Substitutions in a minibinder against a DMP19 family protein

The starting design was an 85-residue helical minibinder, modelled against a DMP19 family protein from Crocinitomicaceae, possibly a single domain of it.

Target sequence: MKQHLTNLTADNKDNIYGQIMDELWDKCNDGFALQELNEFEKPLIISQIIEDSINGGGINTYFFNNADKYTTAGLDAFQKLGMTEVYEIFKQAVDAFPAAEIPQDLEACRQIMESLPEENPADETWTTLTDAFYNLDPNYFMDKKLEYMLKHVDSH

Starting binder: MTEALREAIEPLEGNDDPYVKQLVGSASYLIEVLDQGRPDPLNAAKGVRRFVAGIFPDDEELAEAREELLELFDEVIEELERRRQ

This is the structural model for those sequences.
Amino acid sequence: MKQHLTNLTADNKDNIYGQIMDELWDKCNDGFALQELNEFEKPLIISQIIEDSINGGGINTYFFNNADKYTTAGLDAFQKLGMTEVYEIFKQAVDAFPAAEIPQDLEACRQIMESLPEENPADETWTTLTDAFYNLDPNYFMDKKLEYMLKHVDSH
Amino acid sequence: MTEALREAIEPLEGNDDPYVKQLVGSASYLIEVLDQGRPDPLNAAKGVRRFVAGIFPDDEELAEAREELLELFDEVIEELERRRQ
Repeated sequence: MKQHLTNLTADNKDNIYGQIMDELWDKCNDGFALQELNEFEKPLIISQIIEDSINGGGINTYFFNNADKYTTAGLDAFQKLGMTEVYEIFKQAVDAFPAAEIPQDLEACRQIMESLPEENPADETWTTLTDAFYNLDPNYFMDKKLEYMLKHVDSH
Repeated sequence: MTEALREAIEPLEGNDDPYVKQLVGSASYLIEVLDQGRPDPLNAAKGVRRFVAGIFPDDEELAEAREELLELFDEVIEELERRRQ
């Protein structure tokens, strides 16, 4: 990480970011071994797991595939990364879940979601929040993560 | 680069199955990134590849569609990596 950041310029930031993230994905075995990441590195990957889900299918897809698995760690990650706008979007999405608690069990979570009428307040809220997520600056996530990495480079 | 992705998802569009929606959504997101010339297309392609690799449909036809998309995402990634060099 530190070695890559010493070469960072405006012209190569996509490449530097990509190299760092590739190394982190290798270190955690493509997400299957998150315990291999230290507390500085975890927010970088956990936030990306959530981003990948939302990009692939929207906020409802995050719950359908993950239930509550990354909810607490994701909110913590967005806060640590200084992603205030994304934190607020995800917090509202969590608060809109149509039960007192998001189930830990994936099938239980899916049963709640599948029981909802076709037009329901949770899906309406998640659609609005997904649009807000997609309206963020295209460089939002990379720039926030690079800023975070630069602040912590001497400690890690 | 996008024509093959569009052809792969065309038969799947309009299907309400949650896994079909995720396959179509992932390919559509990458198509949009590539068509609009958005920044960092290589990381976007890797992102959809990671996402699709993590879903496991029970239906054999959907499992085949998933594998076809993963191969197409790999081709996009390889081409974008070549252009960076």

All structures and effects here came from prediction, with no assay behind any verdict. Below, target residues are labelled as such, and all others are the binder's.

Helix 2 laid P18 on target F64, while Q22, S26 and Y29 hydrogen-bonded to target N65, G56 and N55, respectively. From helix 3, K46 and R50 formed salt bridges with target D22 and D52, and F51 rested on target D52, S53, G56 and T61. Loop residues P39 and D40, along with N43 and R84, completed the interface. Each mutant was built on, and compared with, the best design so far, the incumbent.

The first mutant combined S26→Y and P39→F. S26 had shared a backbone hydrogen bond with target G56, and P39 had lain against target P138 and N139. The pair was expected to reduce affinity sharply. No reliable binding mode emerged. With the two backbones so close at position 26, a ring may not have fitted, though F39 could also have been responsible.

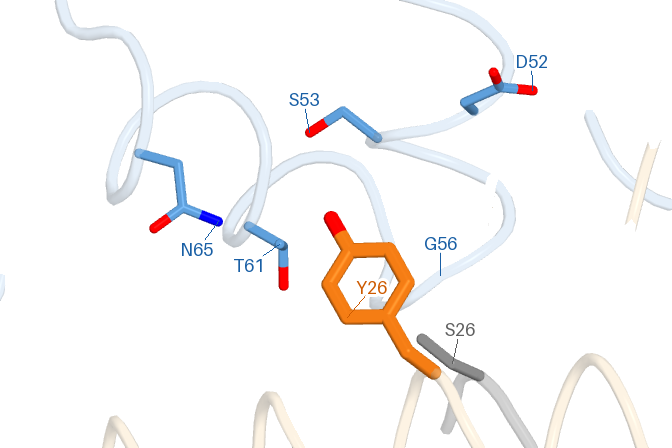
S26→Y near target D52, G56 and T61, with the old side chain in gray, the new one in orange and target residues in blue. In every panel, a dashed line is a polar contact in that particular model; the text goes by what most predictions agree on, which may be fewer bonds.

Mutant 2 carried S26→A, at that same backbone contact, and N43→R, where asparagine had touched target Y17. Predicted affinity rose, and this became the incumbent. A26 kept the backbone bond, which needs no hydroxyl. R43 formed a salt bridge with target D14, lay along target Y17 and M142, and hydrogen-bonded to target N139 and the backbone of target P138. Arginine's long stem and charged tip plausibly suited this partly nonpolar, partly acidic patch, but neither substitution was tested alone.

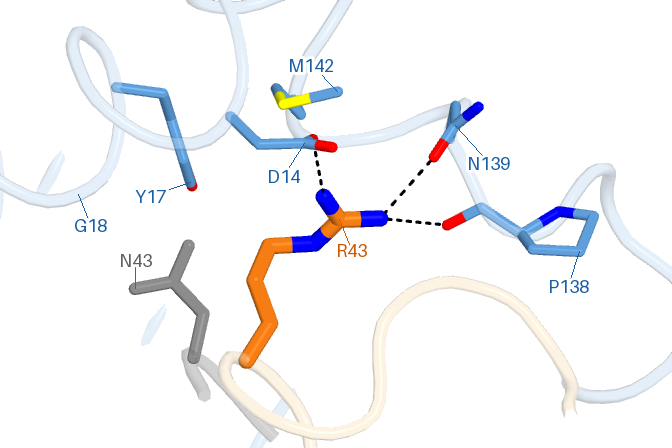
N43→R among target D14, Y17, P138, N139 and M142.

Next came D40→N and A53→D. D40 had sat near the like charge of target D14, while A53, in helix 3, had no lasting target contact. A large loss of affinity was expected. N40 rested on target D14 without the repulsion, D53 made no lasting contact, and R43 lost its bond to target P138. These contacts did not explain so large a drop. Aspartate, a poor helix former, may have unsettled helix 3.

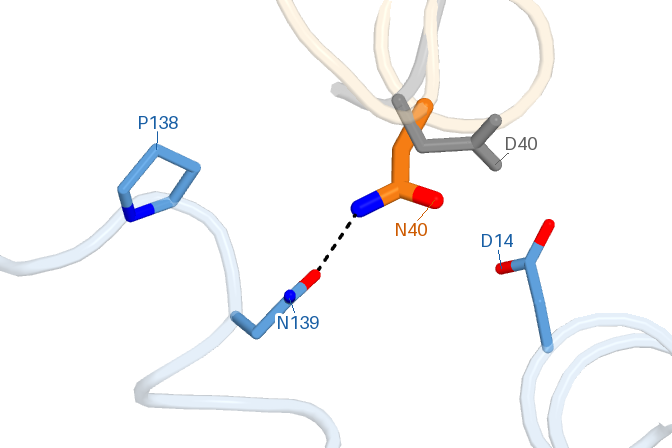
D40→N beside target D14, P138 and N139.

Mutant 4 made A26→I, D40→E and R43→Q, altering the residue facing target G56, the acid near target D14 and the arginine bridging to it. The model predicted much weaker binding. I26 pressed on target N55 and G56, E40 remained near target D14, and Q43 turned to target G18 and D22. R50 lost its salt bridge with target D52. Added bulk at 26 and an acid left without its neighbouring arginine could both have contributed.

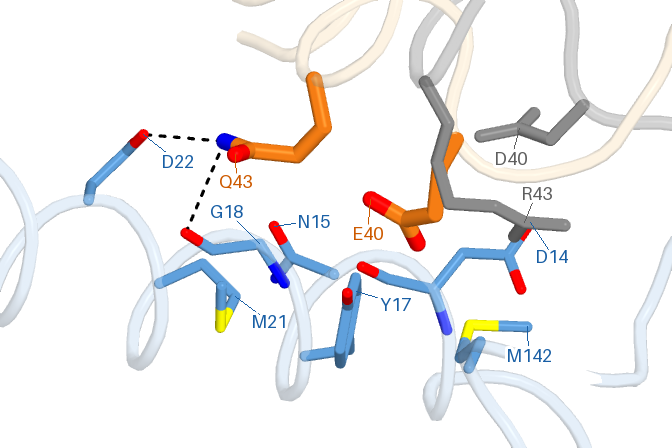
R43→Q and D40→E near target D14, Y17, G18 and D22.

Mutant 5 introduced V20→A, V48→A and R84→A. Neither valine had a persistent target contact, and R84, in helix 4, had rested on target N15. Together they were expected to enhance affinity, and the mutant took over as incumbent. None of the alanines held a contact with the target, so the interface offered no clear explanation. Alanine favors helices more than valine does, and the benefit may have come through the binder's own fold.

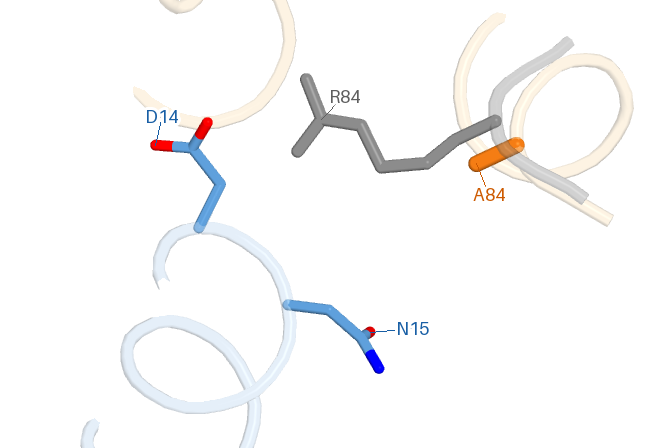
R84→A near target D14 and N15.

In mutant 6, A26→S and R43→Q replaced an alanine that now only grazed target G56 and the arginine with its network around target D14. Expected affinity was essentially unchanged, and the incumbent stayed. S26 made the backbone bond to target G56, while Q43 kept only target Y17. Evidently the arginine was dispensable in this combination, which also suggested that Q43 alone did not account for mutant 4.

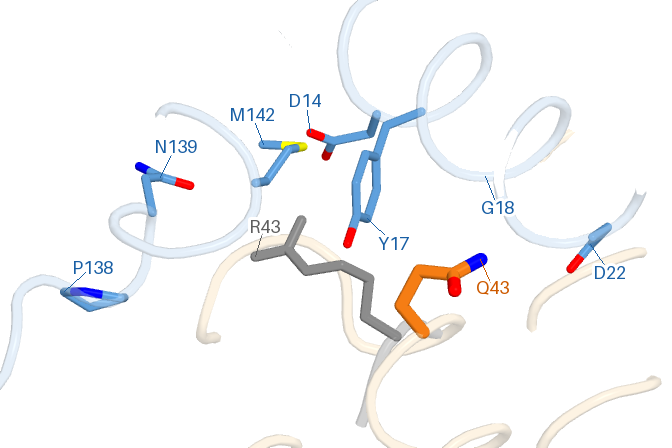
R43→Q near target D14, Y17, P138 and M142.

G47→H and F51→H were tried together in helix 3. G47 had brushed target D52, and F51 had covered target D52, S53, G56 and T61. This mutant was expected to lose much of its affinity. The model could not place it with confidence. Histidine may have crowded the space left by glycine, or proved too polar to replace the phenyl ring.

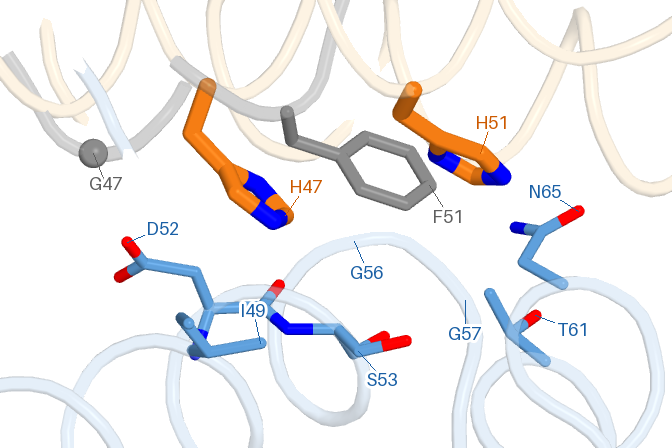
F51→H and G47→H near target D52, S53, G56 and T61.

Mutant 8 combined P18→K, Y29→R and R50→P. P18 had contacted target F64, Y29 had bonded to target N55, and R50 had lain on target W25 and Q48 while pairing with target D52. Predicted affinity fell steeply, and no dependable complex was obtained. Three contact sites changed at once, and proline, which lacks a backbone amide hydrogen, probably also disrupted helix 3.

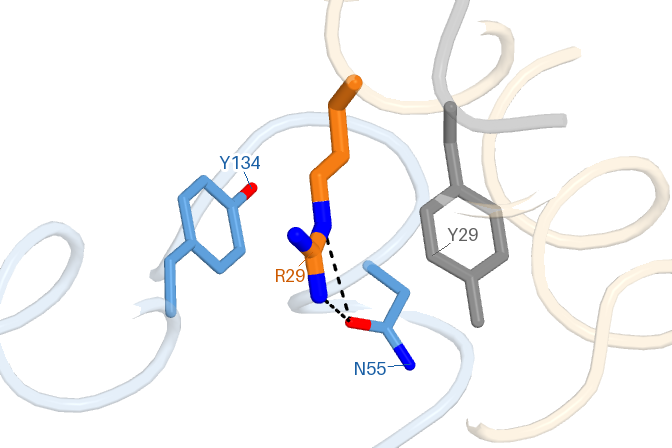
Y29→R beside target N55 and Y134.

P39→Q, R43→K and F51→Y changed the residues resting on target P138, bridging to target D14 and covering target G56, respectively. The expected effect was a severe reduction in affinity. The binder's placement was too uncertain to assign contacts. Since position 43 had tolerated glutamine, suspicion fell more on the loss of the loop proline or on the hydroxyl added at 51.

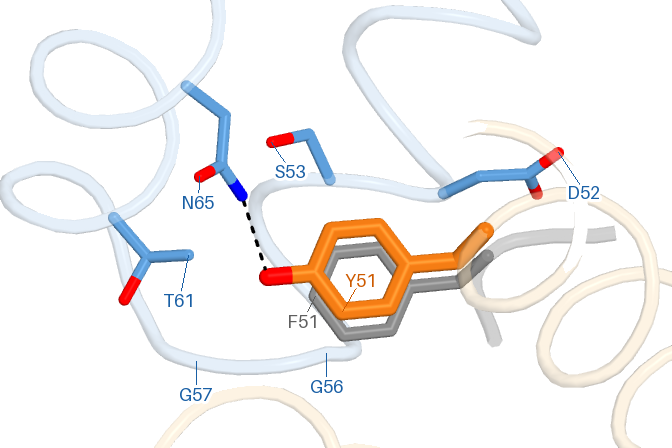
F51→Y near target D52, S53, G56 and T61.

Mutant 10 carried A26→L and G47→Q, at two light contacts with target G56 and D52, plus R43→H in the patch around target D14. Binding was predicted to weaken greatly. The binder shifted, putting H43 against target W25 and Q48, and Q47 against target W25 and D52. L26 lay on target G56, which F51 no longer touched, and R50 lost its salt bridge. The larger side chains at 26 and 47 may have pushed the helices out of position.

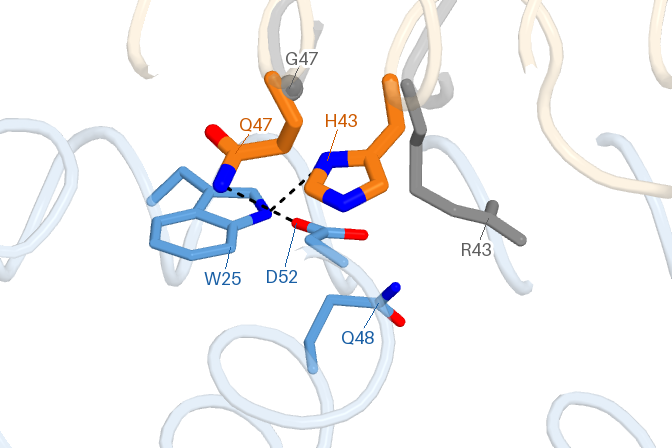
R43→H and G47→Q near target W25, Q48 and D52, with the old binder laid onto the new pose.

R43→N and G47→S came next, again replacing the arginine paired with target D14 and the glycine skimming target D52. No appreciable change in affinity was expected, so the incumbent was retained. N43 touched only target Y17, while S47 hydrogen-bonded to target D52 and N55. Serine seemed small enough to fit, and its bonds may have offset those lost at 43.

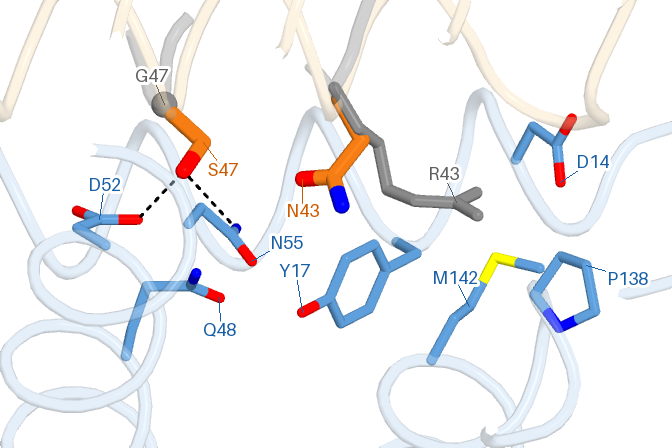
R43→N and G47→S with target D14, Y17, D52 and N55.

Mutant 12 paired P18→I with Q22→D. P18 had leaned on target F64, and Q22 had lain on target T61 while bonding to target N65. These substitutions were expected to reduce affinity. I18 still met target F64, and binder D22 hydrogen-bonded to target T61 and N65, so the contacts gave little reason for the decline. A new negative charge facing an acidic target was one possible cost.

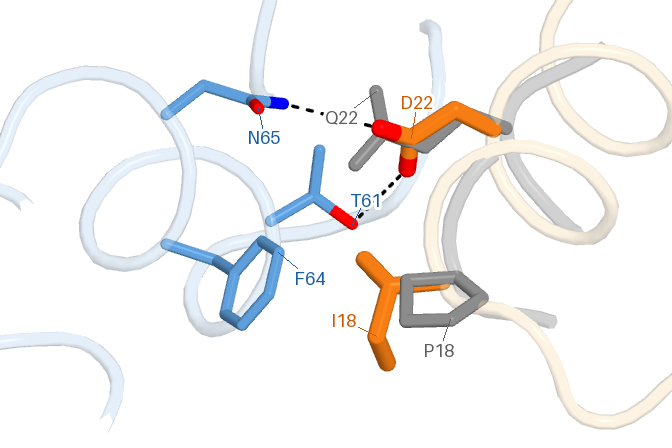
Q22→D and P18→I against target T61, F64 and N65.

G47→H was then combined with F51→Y, at the glycine beside target D52 and the ring spanning target D52 to T61. Computed affinity dropped far below the incumbent's, with no trustworthy binding mode. Tyrosine at 51 thus fared no better than histidine had, although H47 was present both times and could have explained both results.

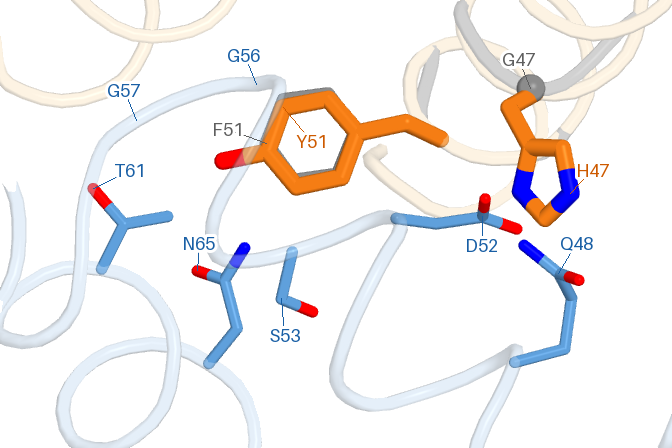
F51→Y and G47→H near target D52, S53, G56 and T61, with the mutant laid onto the earlier design's pose.

Mutant 14 made Y19→T, G47→R and F51→L. Y19 had hydrogen-bonded to target R110 in the incumbent, while G47 and F51 had both met target D52. A major reduction in affinity was expected. R47 gained a salt bridge with target D52, but the binder moved. L51 retained only that aspartate, T19 scarcely reached target F64 and R110, and Y29 and P39 lost their partners. One new ion pair apparently could not make up for the poorer fit.

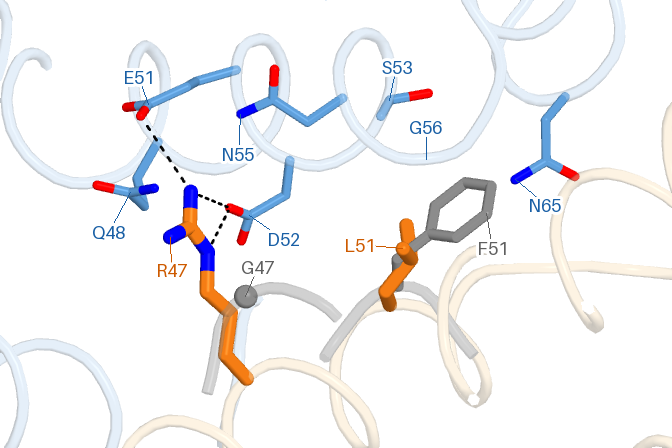
F51→L and G47→R near target D52, S53, N55 and G56.

Mutant 15 combined G25→Y, P39→F and F51→N. G25 had lightly touched target N55 and G56, P39 had rested on target P138, and F51 had covered its patch around target G56. The prediction was for far lower affinity, and the binder found no convincing placement. Tyrosine may have overfilled a tight gap, while asparagine offered little of phenylalanine's nonpolar surface.

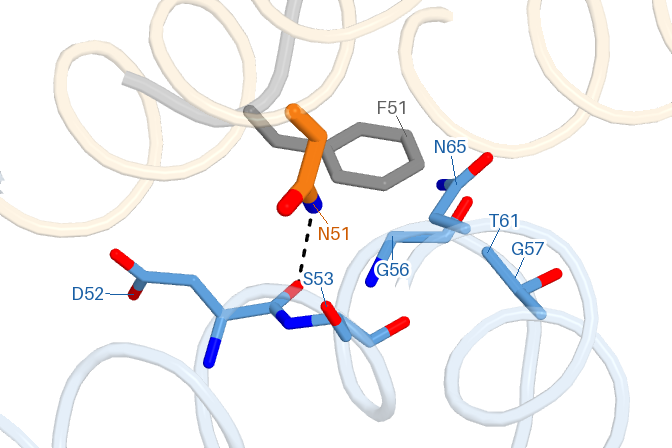
F51→N near target D52, S53, G56 and T61.

The best design overall was mutant 5, carrying V20→A, S26→A, N43→R, V48→A and R84→A. Its interface was modelled with confidence, and it was expected to bind much more strongly than the start.

Final binder: MTEALREAIEPLEGNDDPYAKQLVGAASYLIEVLDQGRPDPLRAAKGARRFVAGIFPDDEELAEAREELLELFDEVIEELERRAQ

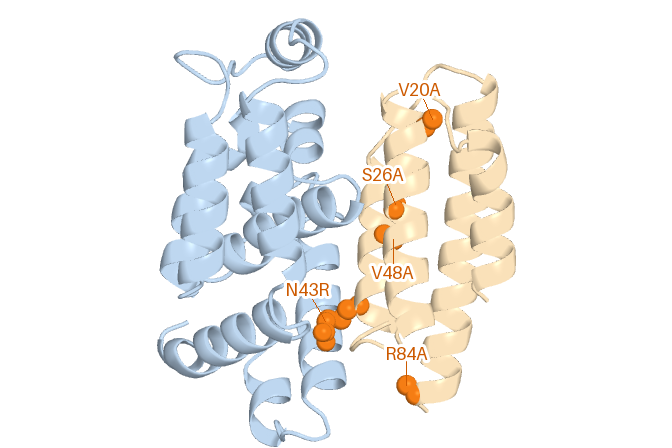
The final complex, with the target in pale blue, the binder in pale orange and side chains differing from the start as orange spheres.

For this target, the predictions favored a close fit against target D52 through G56, with phenylalanine at 51 and small residues around it: glycine at 25, alanine or serine at 26, and glycine or serine at 47. The favored design met the target's acids with R43, K46 and R50, although R43 was replaceable in some combinations. It also kept prolines at 18 and 39 against target F64 and P138, and hydrogen bonds from Y19, Q22 and Y29 to target R110, N65 and N55. Because substitutions always came in groups, these preferences remain inferences. The predictions argued against bulk at 25, 26 or 47, replacement of F51 or P39, proline at 50, and new aspartates at 22 or 53.